# Designing a minibinder for a FimB/Mfa2 fimbrial subunit

The target is a FimB/Mfa2 family fimbrial subunit from Phocaeicola barnesiae.

Target sequence: GTARALTDFINPLPDYLYSGTERITVMADDTLRMNLDVTQRVRDLHIELTVTEGAPERIAAITGTLSGVAEAYDLRNETLYGEAVSTRPTFTRDGDKVSADLRLLGTMGDAQTLSILLTFSNGDTQSIESDLTEVLAGFNGSTDPFTLTGNLRTPVEGGFSGSIDGWQQADGGYADAH

Starting binder: EKIFAYEYEITIEAIEPEKGKKRLKLNIDLRIPAEKIDLDKFDIKVPIKTEDGKEILVIIHFEKIYKKEKN

Predicted complex (target, then binder):
Amino acid sequence: GTARALTDFINPLPDYLYSGTERITVMADDTLRMNLDVTQRVRDLHIELTVTEGAPERIAAITGTLSGVAEAYDLRNETLYGEAVSTRPTFTRDGDKVSADLRLLGTMGDAQTLSILLTFSNGDTQSIESDLTEVLAGFNGSTDPFTLTGNLRTPVEGGFSGSIDGWQQADGGYADAH
Amino acid sequence: EKIFAYEYEITIEAIEPEKGKKRLKLNIDLRIPAEKIDLDKFDIKVPIKTEDGKEILVIIHFEKIYKKEKN
Repeated sequence: GTARALTDFINPLPDYLYSGTERITVMADDTLRMNLDVTQRVRDLHIELTVTEGAPERIAAITGTLSGVAEAYDLRNETLYGEAVSTRPTFTRDGDKVSADLRLLGTMGDAQTLSILLTFSNGDTQSIESDLTEVLAGFNGSTDPFTLTGNLRTPVEGGFSGSIDGWQQADGGYADAH
Repeated sequence: EKIFAYEYEITIEAIEPEKGKKRLKLNIDLRIPAEKIDLDKFDIKVPIKTEDGKEILVIIHFEKIYKKEKN
């Protein structure tokens, strides 16, 4: 039958899954010697935001969700399986950099949305929703680490929402035309 | 006691908390008890050591293959 490994959709850092399939002949009560090849099915996603507006030191906490990720992997058919679900990245701040690491089976569904809640030292908050569908469109094509960078804007003035712009993949892929 | 052989499709999974290579080669020796050969499906759990000395648990899912040819 089909075996599945499920991503804990609350936990952004599940253990690494390896899998493979083979066809073999088994003799009862004899030694079965197998040389099996298994492949990593989980891809690292690193998100790095640079605070380009506002005062990063006022950020006391960052919570977020990433929607549109796969809940399971079909080991037999070697495909993503199940529903599009959400996971909760853990963000940390170092100076003007805000980053999170995730481990995903892949993206799933029509859209990927990053939602972030910033909590400031005085207790005020800013909410941000950012559409990652386009920048993650190639995510399922490889198991190489995948890094996204963007600019986080968090105005100090009251009444303004935060925002993220300038998303790009920064893993050393070509942006060089010449 | 009768010795018999069947063809199986197997699926292999392993869970490792630390990132390793993208592909792993696993060398596994097993003895399959006769009573398991009577089943259409069964699983075997195998602890193995990686080349860097970590022990991981491998789960091998066996499913018996029946030929679907006409005649």

All structures and outcomes here are computed predictions, and none has been confirmed by experiment.

## The paired strands and their neighbors

The first round changes the binder's A to L at position 14, P to S at 17 and H to W at 61. A14 pairs its backbone with target Y18, while P17 grazes target Y16 and H61 grazes target L75. What happens?

The modelled interaction gets much weaker. The binder shifts, W61 bonds to the backbone of target G20 and E22, and the first strand loses its bonds to target Y18, I24 and V26. The new pairing seems a poor substitute. The starting design remains the parent, the best so far and the basis for further changes.

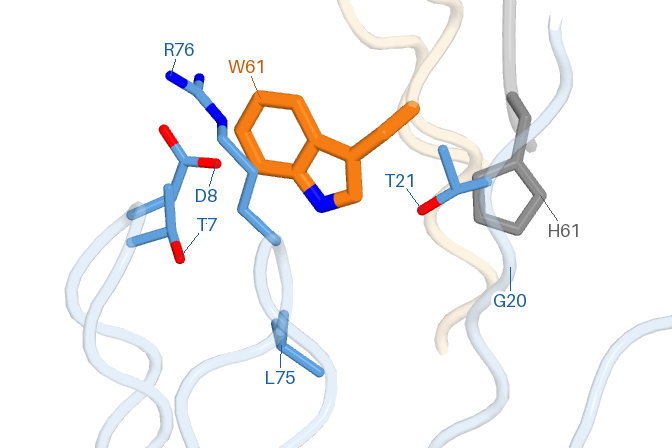
H to W at position 61 near target T7, T21 and R76, with the parent laid onto the variant's pose, the old side chain gray, the new orange and target residues blue. In every panel, a dashed line is a polar contact in that particular model; some don't hold up in repeat predictions, and the text doesn't count them.

What about I to A at position 15, L to V at 24 and D to F at 29? I15 rests on target D15. In the second strand, L24 lies against target Y18 and V38, and D29 forms a salt bridge with target R33.

The set is predicted to be neutral and is not kept. A15 and V24 lose packing, but V24 keeps its backbone bond and F29 still leans on target R33. Preserved strand pairing may explain the tolerance.

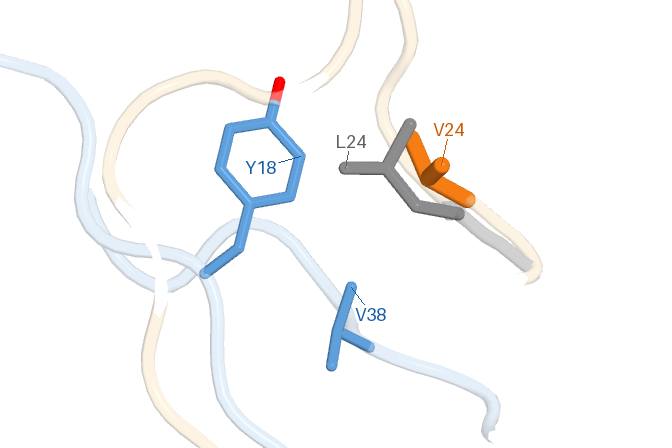
L to V at position 24, beside target Y18 and V38.

Next come T to D at position 11, N to M at 27, L to M at 30 and K to R at 41. T11 sits against target T21, L75 and R76, N27 brushes target N35, L30 contacts target M34, and K41 has no steady partner. How does this compare?

Predicted affinity rises, and this design becomes the parent. D11 hydrogen-bonds to target T21 and forms a salt bridge with R76, while binder E9 moves its own bridge from target R76 to R23. The flexible M30 reaches both target L32 and M34. Either site could account for the gain.

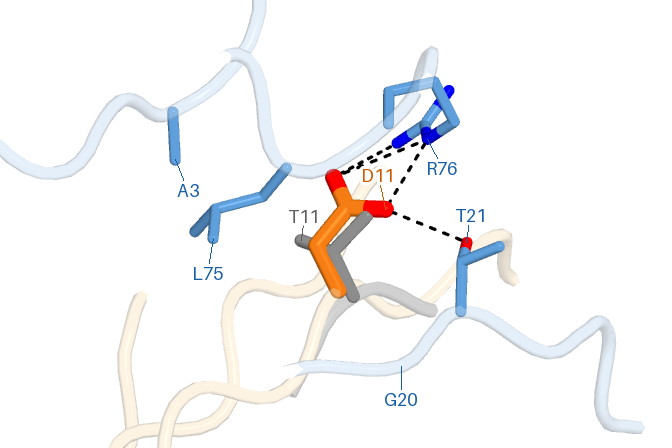
T to D at position 11, with target T21, L75 and R76.

Binder Y8 pairs with target I24 and covers V26, E9 bridges to target R23, A14 pairs with target Y18, and the binder's own R23 skims target T39. What follows from Y to D at position 8, E to V at 9, A to L at 14 and R to A at 23?

The combination is computed to be unfavorable. The pose moves, D8 and V9 have no steady contacts, and position 14 loses its backbone bond. Aspartate, charged and a poor strand former, may be ill suited beside hydrophobic target I24 and V26.

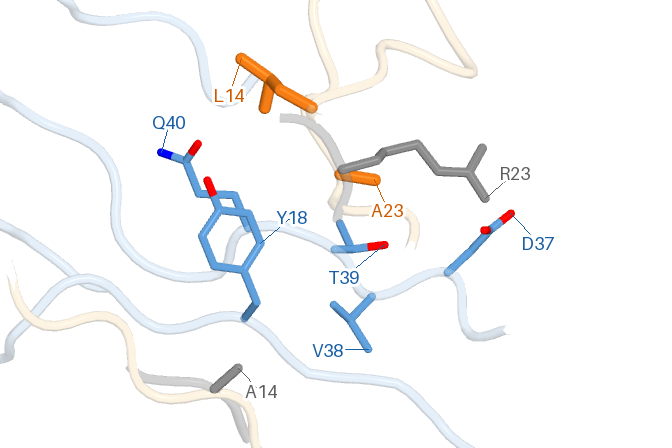
R to A at position 23 and A to L at 14, near target Y18, V38 and T39.

Suppose the changes are D to N at position 11, K to R at 21 and M to F at 27. D11 engages target T21, L75 and R76, loop residue K21 bonds through its backbone to target Y18, and binder M27 grazes target N35. Which way does the prediction go?

Predicted affinity falls sharply, although R21 adds packing against target Y18 and F27 against target N35. N11 still bonds to target T21 but lets go of L75 and R76, which suggests that covering this target loop matters.

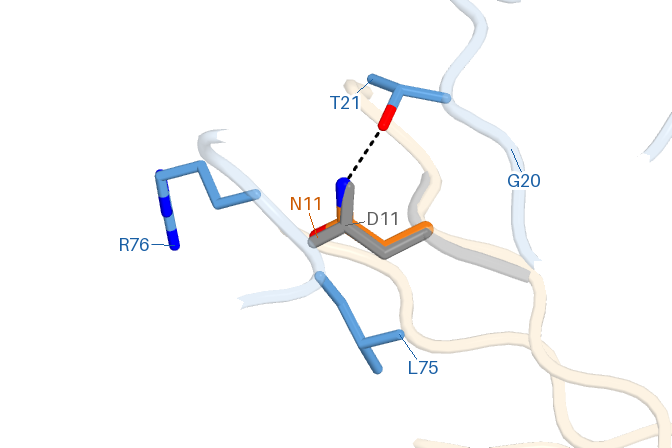
D to N at position 11, with target T21, L75 and R76.

What is the effect of Y to P at position 8, E to D at 16, P to I at 17 and R to Q at 31? Y8 and E16 pair with the backbones of target I24 and Y16, while loop residues P17 and R31 lightly touch target Y16 and D29, respectively.

This round is predicted to be strongly deleterious. The binder is displaced, and positions 8, 16 and 17 lose steady contact. Proline lacks the amide hydrogen used in strand pairing, making P8 a plausible cause, though it is not tested alone.

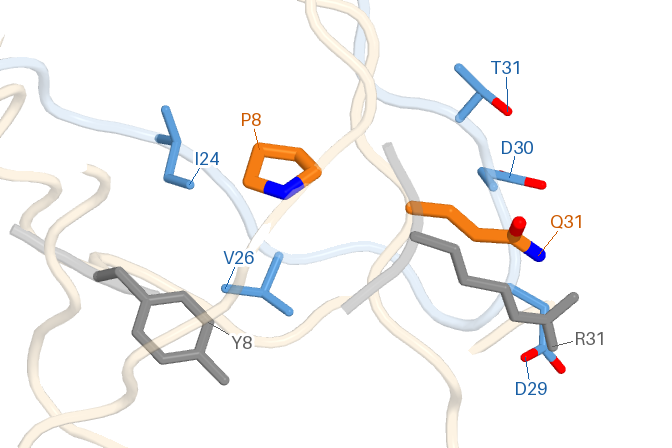
R to Q at position 31 and Y to P at 8, with target I24, V26, D29 and T31.

## Around target Y16, Y18 and V38

Binder P17 and E18 only brush target Y16, whereas L26 pairs with target L36 and rests on V38. How do P to E at position 17, E to F at 18 and L to W at 26 fare?

They are predicted to be harmless, and the parent stays. The loop contacts remain faint. W26 keeps the backbone bond and packs against target L36 instead, so this hydrophobic patch apparently has room for a large ring.

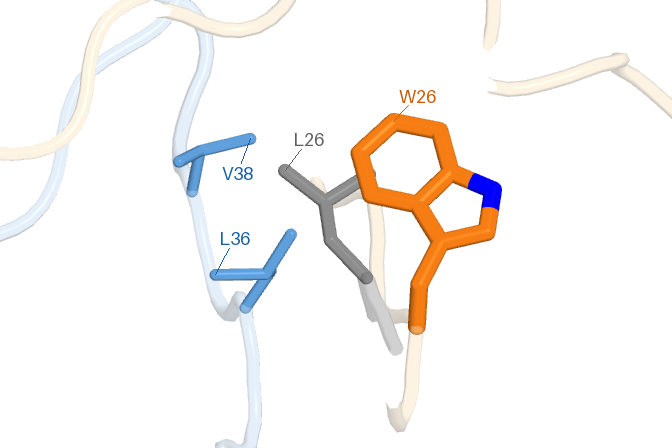
L to W at position 26, beside target L36 and V38.

Now take E to Y at position 16, K to Y at 21 and R to M at 41. E16 and K21 bond through their backbones to target Y16 and Y18, and R41 just reaches target G1. What results?

The modelled interaction gets weaker. Both bonds survive, and the new tyrosines at 16 and 21 meet target Y18 and H178, respectively. Elsewhere, D11 loses its bond to target T21, but the contacts offer no clear explanation.

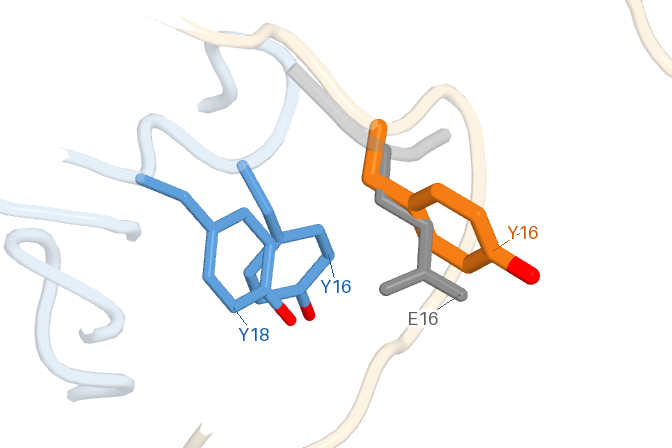
E to Y at position 16, with target Y16 and Y18.

## Charged contacts and the hydrophobic patch

What happens with E to K at position 7, A to V at 14, L to I at 26 and E to V at 63? E7 lies against target R23, A14 and L26 pair with target Y18 and L36, and E63, in the fourth strand, bridges to target R76.

The set is computed to be highly unfavorable. No reliable pose emerges, so the new contacts are unknown. Removing two acids near target arginines, and making one position positive, could spoil the charge match.

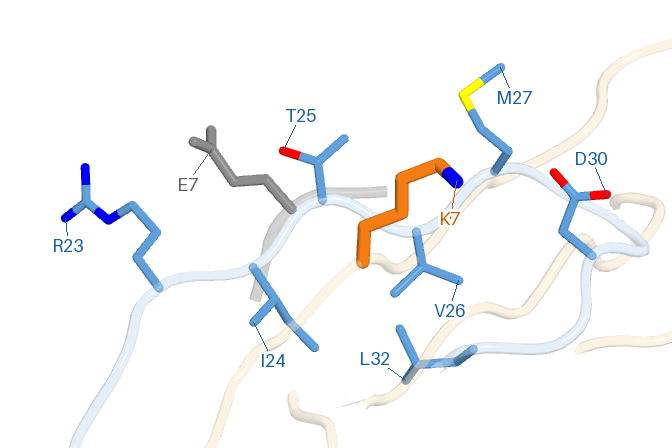
E to K at position 7, with the variant laid onto the parent's pose near target R23, I24 and T25.

Binder E9 contacts target R23 and R76, P17 and E18 skim target Y16, and L26 rests on target V38. What comes of E to S at position 9, P to F at 17, E to Y at 18 and L to F at 26?

Predicted affinity drops steeply. F26 retains its pairing and touches both target L36 and V38, but the short, uncharged S9 scarcely reaches either arginine. That loss may contribute, as may the broken salt bridge between binder K25 and target D37.

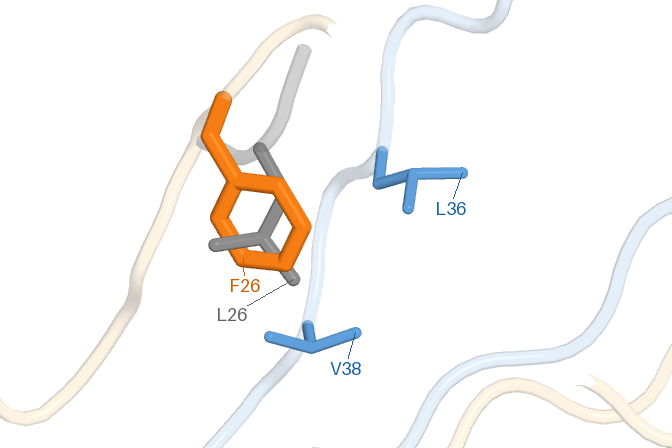
L to F at position 26, beside target L36 and V38.

How does the first strand respond to E to P at position 9, D to H at 11 and A to G at 14? E9 and D11 bridge to target R23 and R76, and A14 pairs with target Y18.

The changes are predicted to be very harmful. The strand slips by two residues, so binder Y6 pairs with target I24 instead of V26. P9 lands on target L75 and H11 on target L17. Proline and glycine both tend to destabilize strands, which may explain the slip.

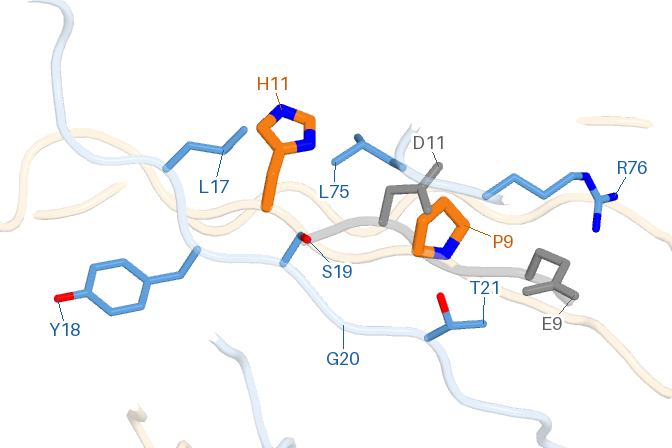
D to H at position 11 and E to P at 9, with the parent laid onto the variant's pose near target L17, T21, L75 and R76.

Consider I to R at position 12, L to V at 24 and I to W at 60. I12 nestles among target G20, T21, L36 and V38, L24 meets target Y18 and V38, and I60 grazes target M34 and L36. What is the result?

The modelled interaction becomes far weaker, even though R12 gains a salt bridge to target E22 and W60 contacts target M34. Placing a charge in a hydrophobic patch probably costs more than the new bonds repay, and tryptophan may add crowding. V24 is tolerated in the second round, so it is less suspect.

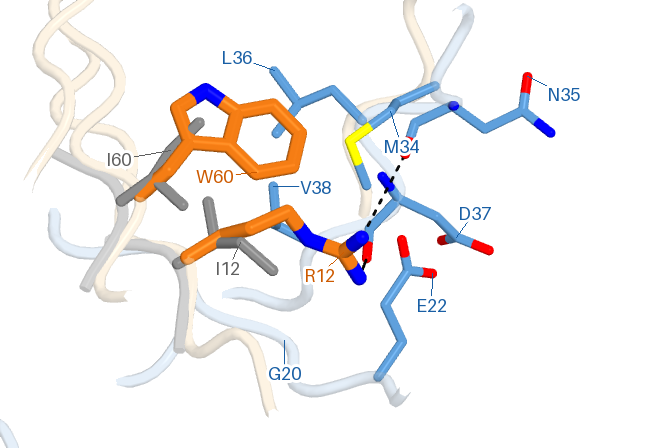
I to R at position 12 and I to W at 60, with target E22, M34, L36 and V38.

Binder E7 lies against target R23, K25 bridges to target D37, and R31 brushes target D29 and D30. What do E to R at position 7, K to I at 25 and R to M at 31 do?

Together they are predicted to be severely deleterious, and the binder cannot be placed with confidence. As in the round with K7, a positive charge near target R23 coincides with removal of a salt-bridging residue, so charge mismatch is a tentative explanation.

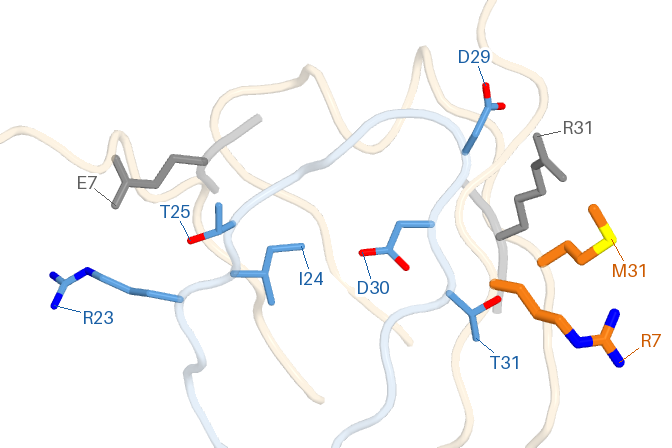
R to M at position 31 and E to R at 7, near target R23, D29 and D30.

## The second strand and its surroundings

What about A to L at position 14, E to W at 16 and I to W at 28? The old residues pair with target Y18, Y16 and M34, respectively, and I28 also packs against that methionine.

Predicted affinity holds about level, and the parent is retained. All three pairings persist, L14 and W16 lean on target Y18, and W28 spans target M34 and L36. Since L14 fits here, the earlier shifts involving it probably depend on the accompanying changes.

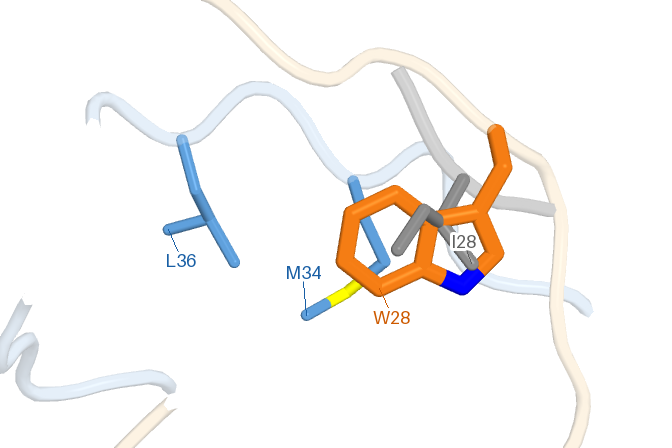
I to W at position 28, beside target M34 and L36.

Binder F4 pairs with target A28, while L24 and L26 both rest on target V38. How do F to L at position 4, L to F at 24 and L to A at 26 turn out?

This round is computed to be strongly unfavorable. All three keep their backbone bonds, and F24 still covers target Y18 and V38. A26, however, loses its side-chain packing, possibly leaving a gap over the hydrophobic patch.

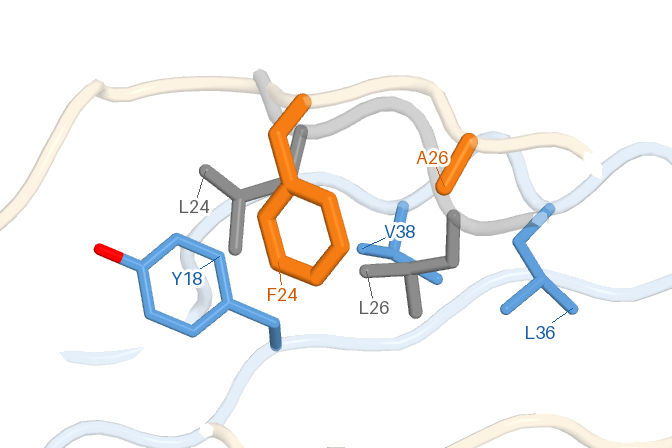
L to F at position 24 and L to A at 26, with target Y18, L36 and V38.

Another round makes Y to R at position 6, P to A at 17, L to H at 24 and L to F at 26. Y6 pairs with target V26, P17 grazes target Y16, and both leucines contact target V38. What follows?

The set is predicted to be neutral and is not carried forward. R6 keeps its pairing, H24 lies against target Y18, and F26 against target L36. This tolerance suggests that F26 alone does not explain the decline in the round with S9.

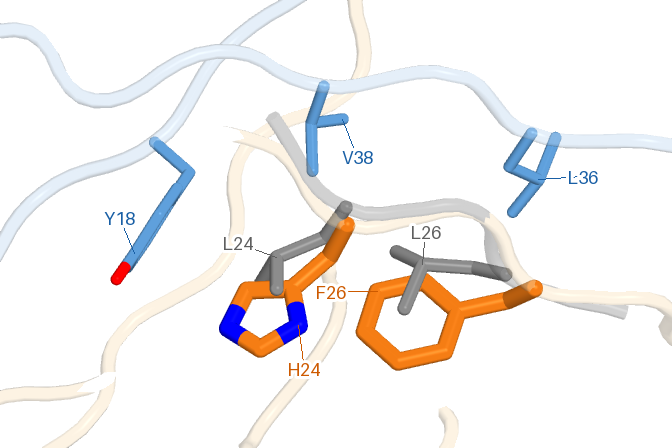
L to H at position 24 and L to F at 26, with target Y18, L36 and V38.

Binder D11 bonds to target T21 and R76, M27 skims target N35, and D29 bridges to target R33. What is the effect of D to I at position 11, M to P at 27 and D to E at 29?

The modelled interaction gets stronger, giving a new parent. I11 packs against target T21, L75 and R76, so a charge appears unnecessary there, and isoleucine's preference for strands may help. The longer E29 keeps the bridge and also reaches target T31. P27 is presumably tolerated because its neighbors supply the backbone bonds to the target. No single change can be credited.

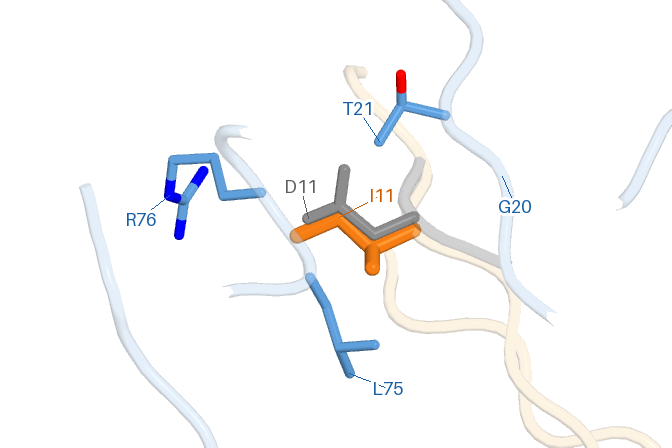
D to I at position 11, with target T21, L75 and R76.

## The whole interface

This last parent is the best design, with predicted affinity far above the start. It carries T to I at position 11, N to P at 27, D to E at 29, L to M at 30 and K to R at 41.

Final binder: EKIFAYEYEIIIEAIEPEKGKKRLKLPIEMRIPAEKIDLDRFDIKVPIKTEDGKEILVIIHFEKIYKKEKN

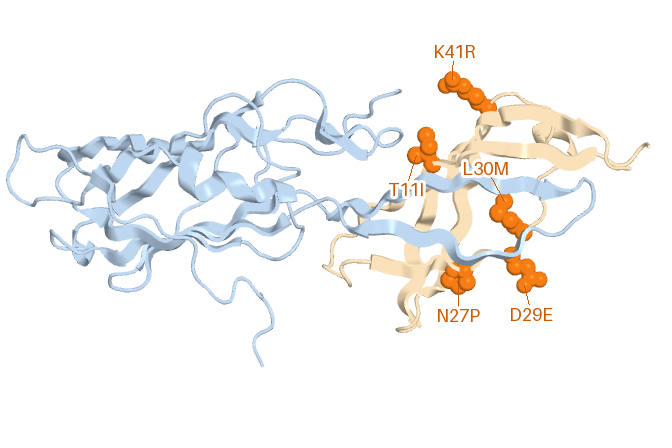
The final complex, with the target pale blue, the binder pale orange and side chains that differ from the start as orange spheres.

The predictions favor a binder that pairs two strands with the target: even positions 4 to 16 along target A28 back to Y16, and even positions 24 to 30 along target V38 back to L32. They favor sizable hydrophobic side chains at binder positions 12, 26 and 28, over target M34, L36 and V38, with room for rings at 26 and 28. Position 11 does best covering target L75 and R76, while 24 accepts valine or histidine.

The favored designs also keep acids at 7, 9 and 63 near target R23 and R76, although E9 has no steady contact in the final model, and lysine at 25 opposite target D37. Since every change comes with others, the warnings are inferences: avoid proline or glycine within the first strand, aspartate at 8, positive charge at 7 or 12, and a very small side chain at 26.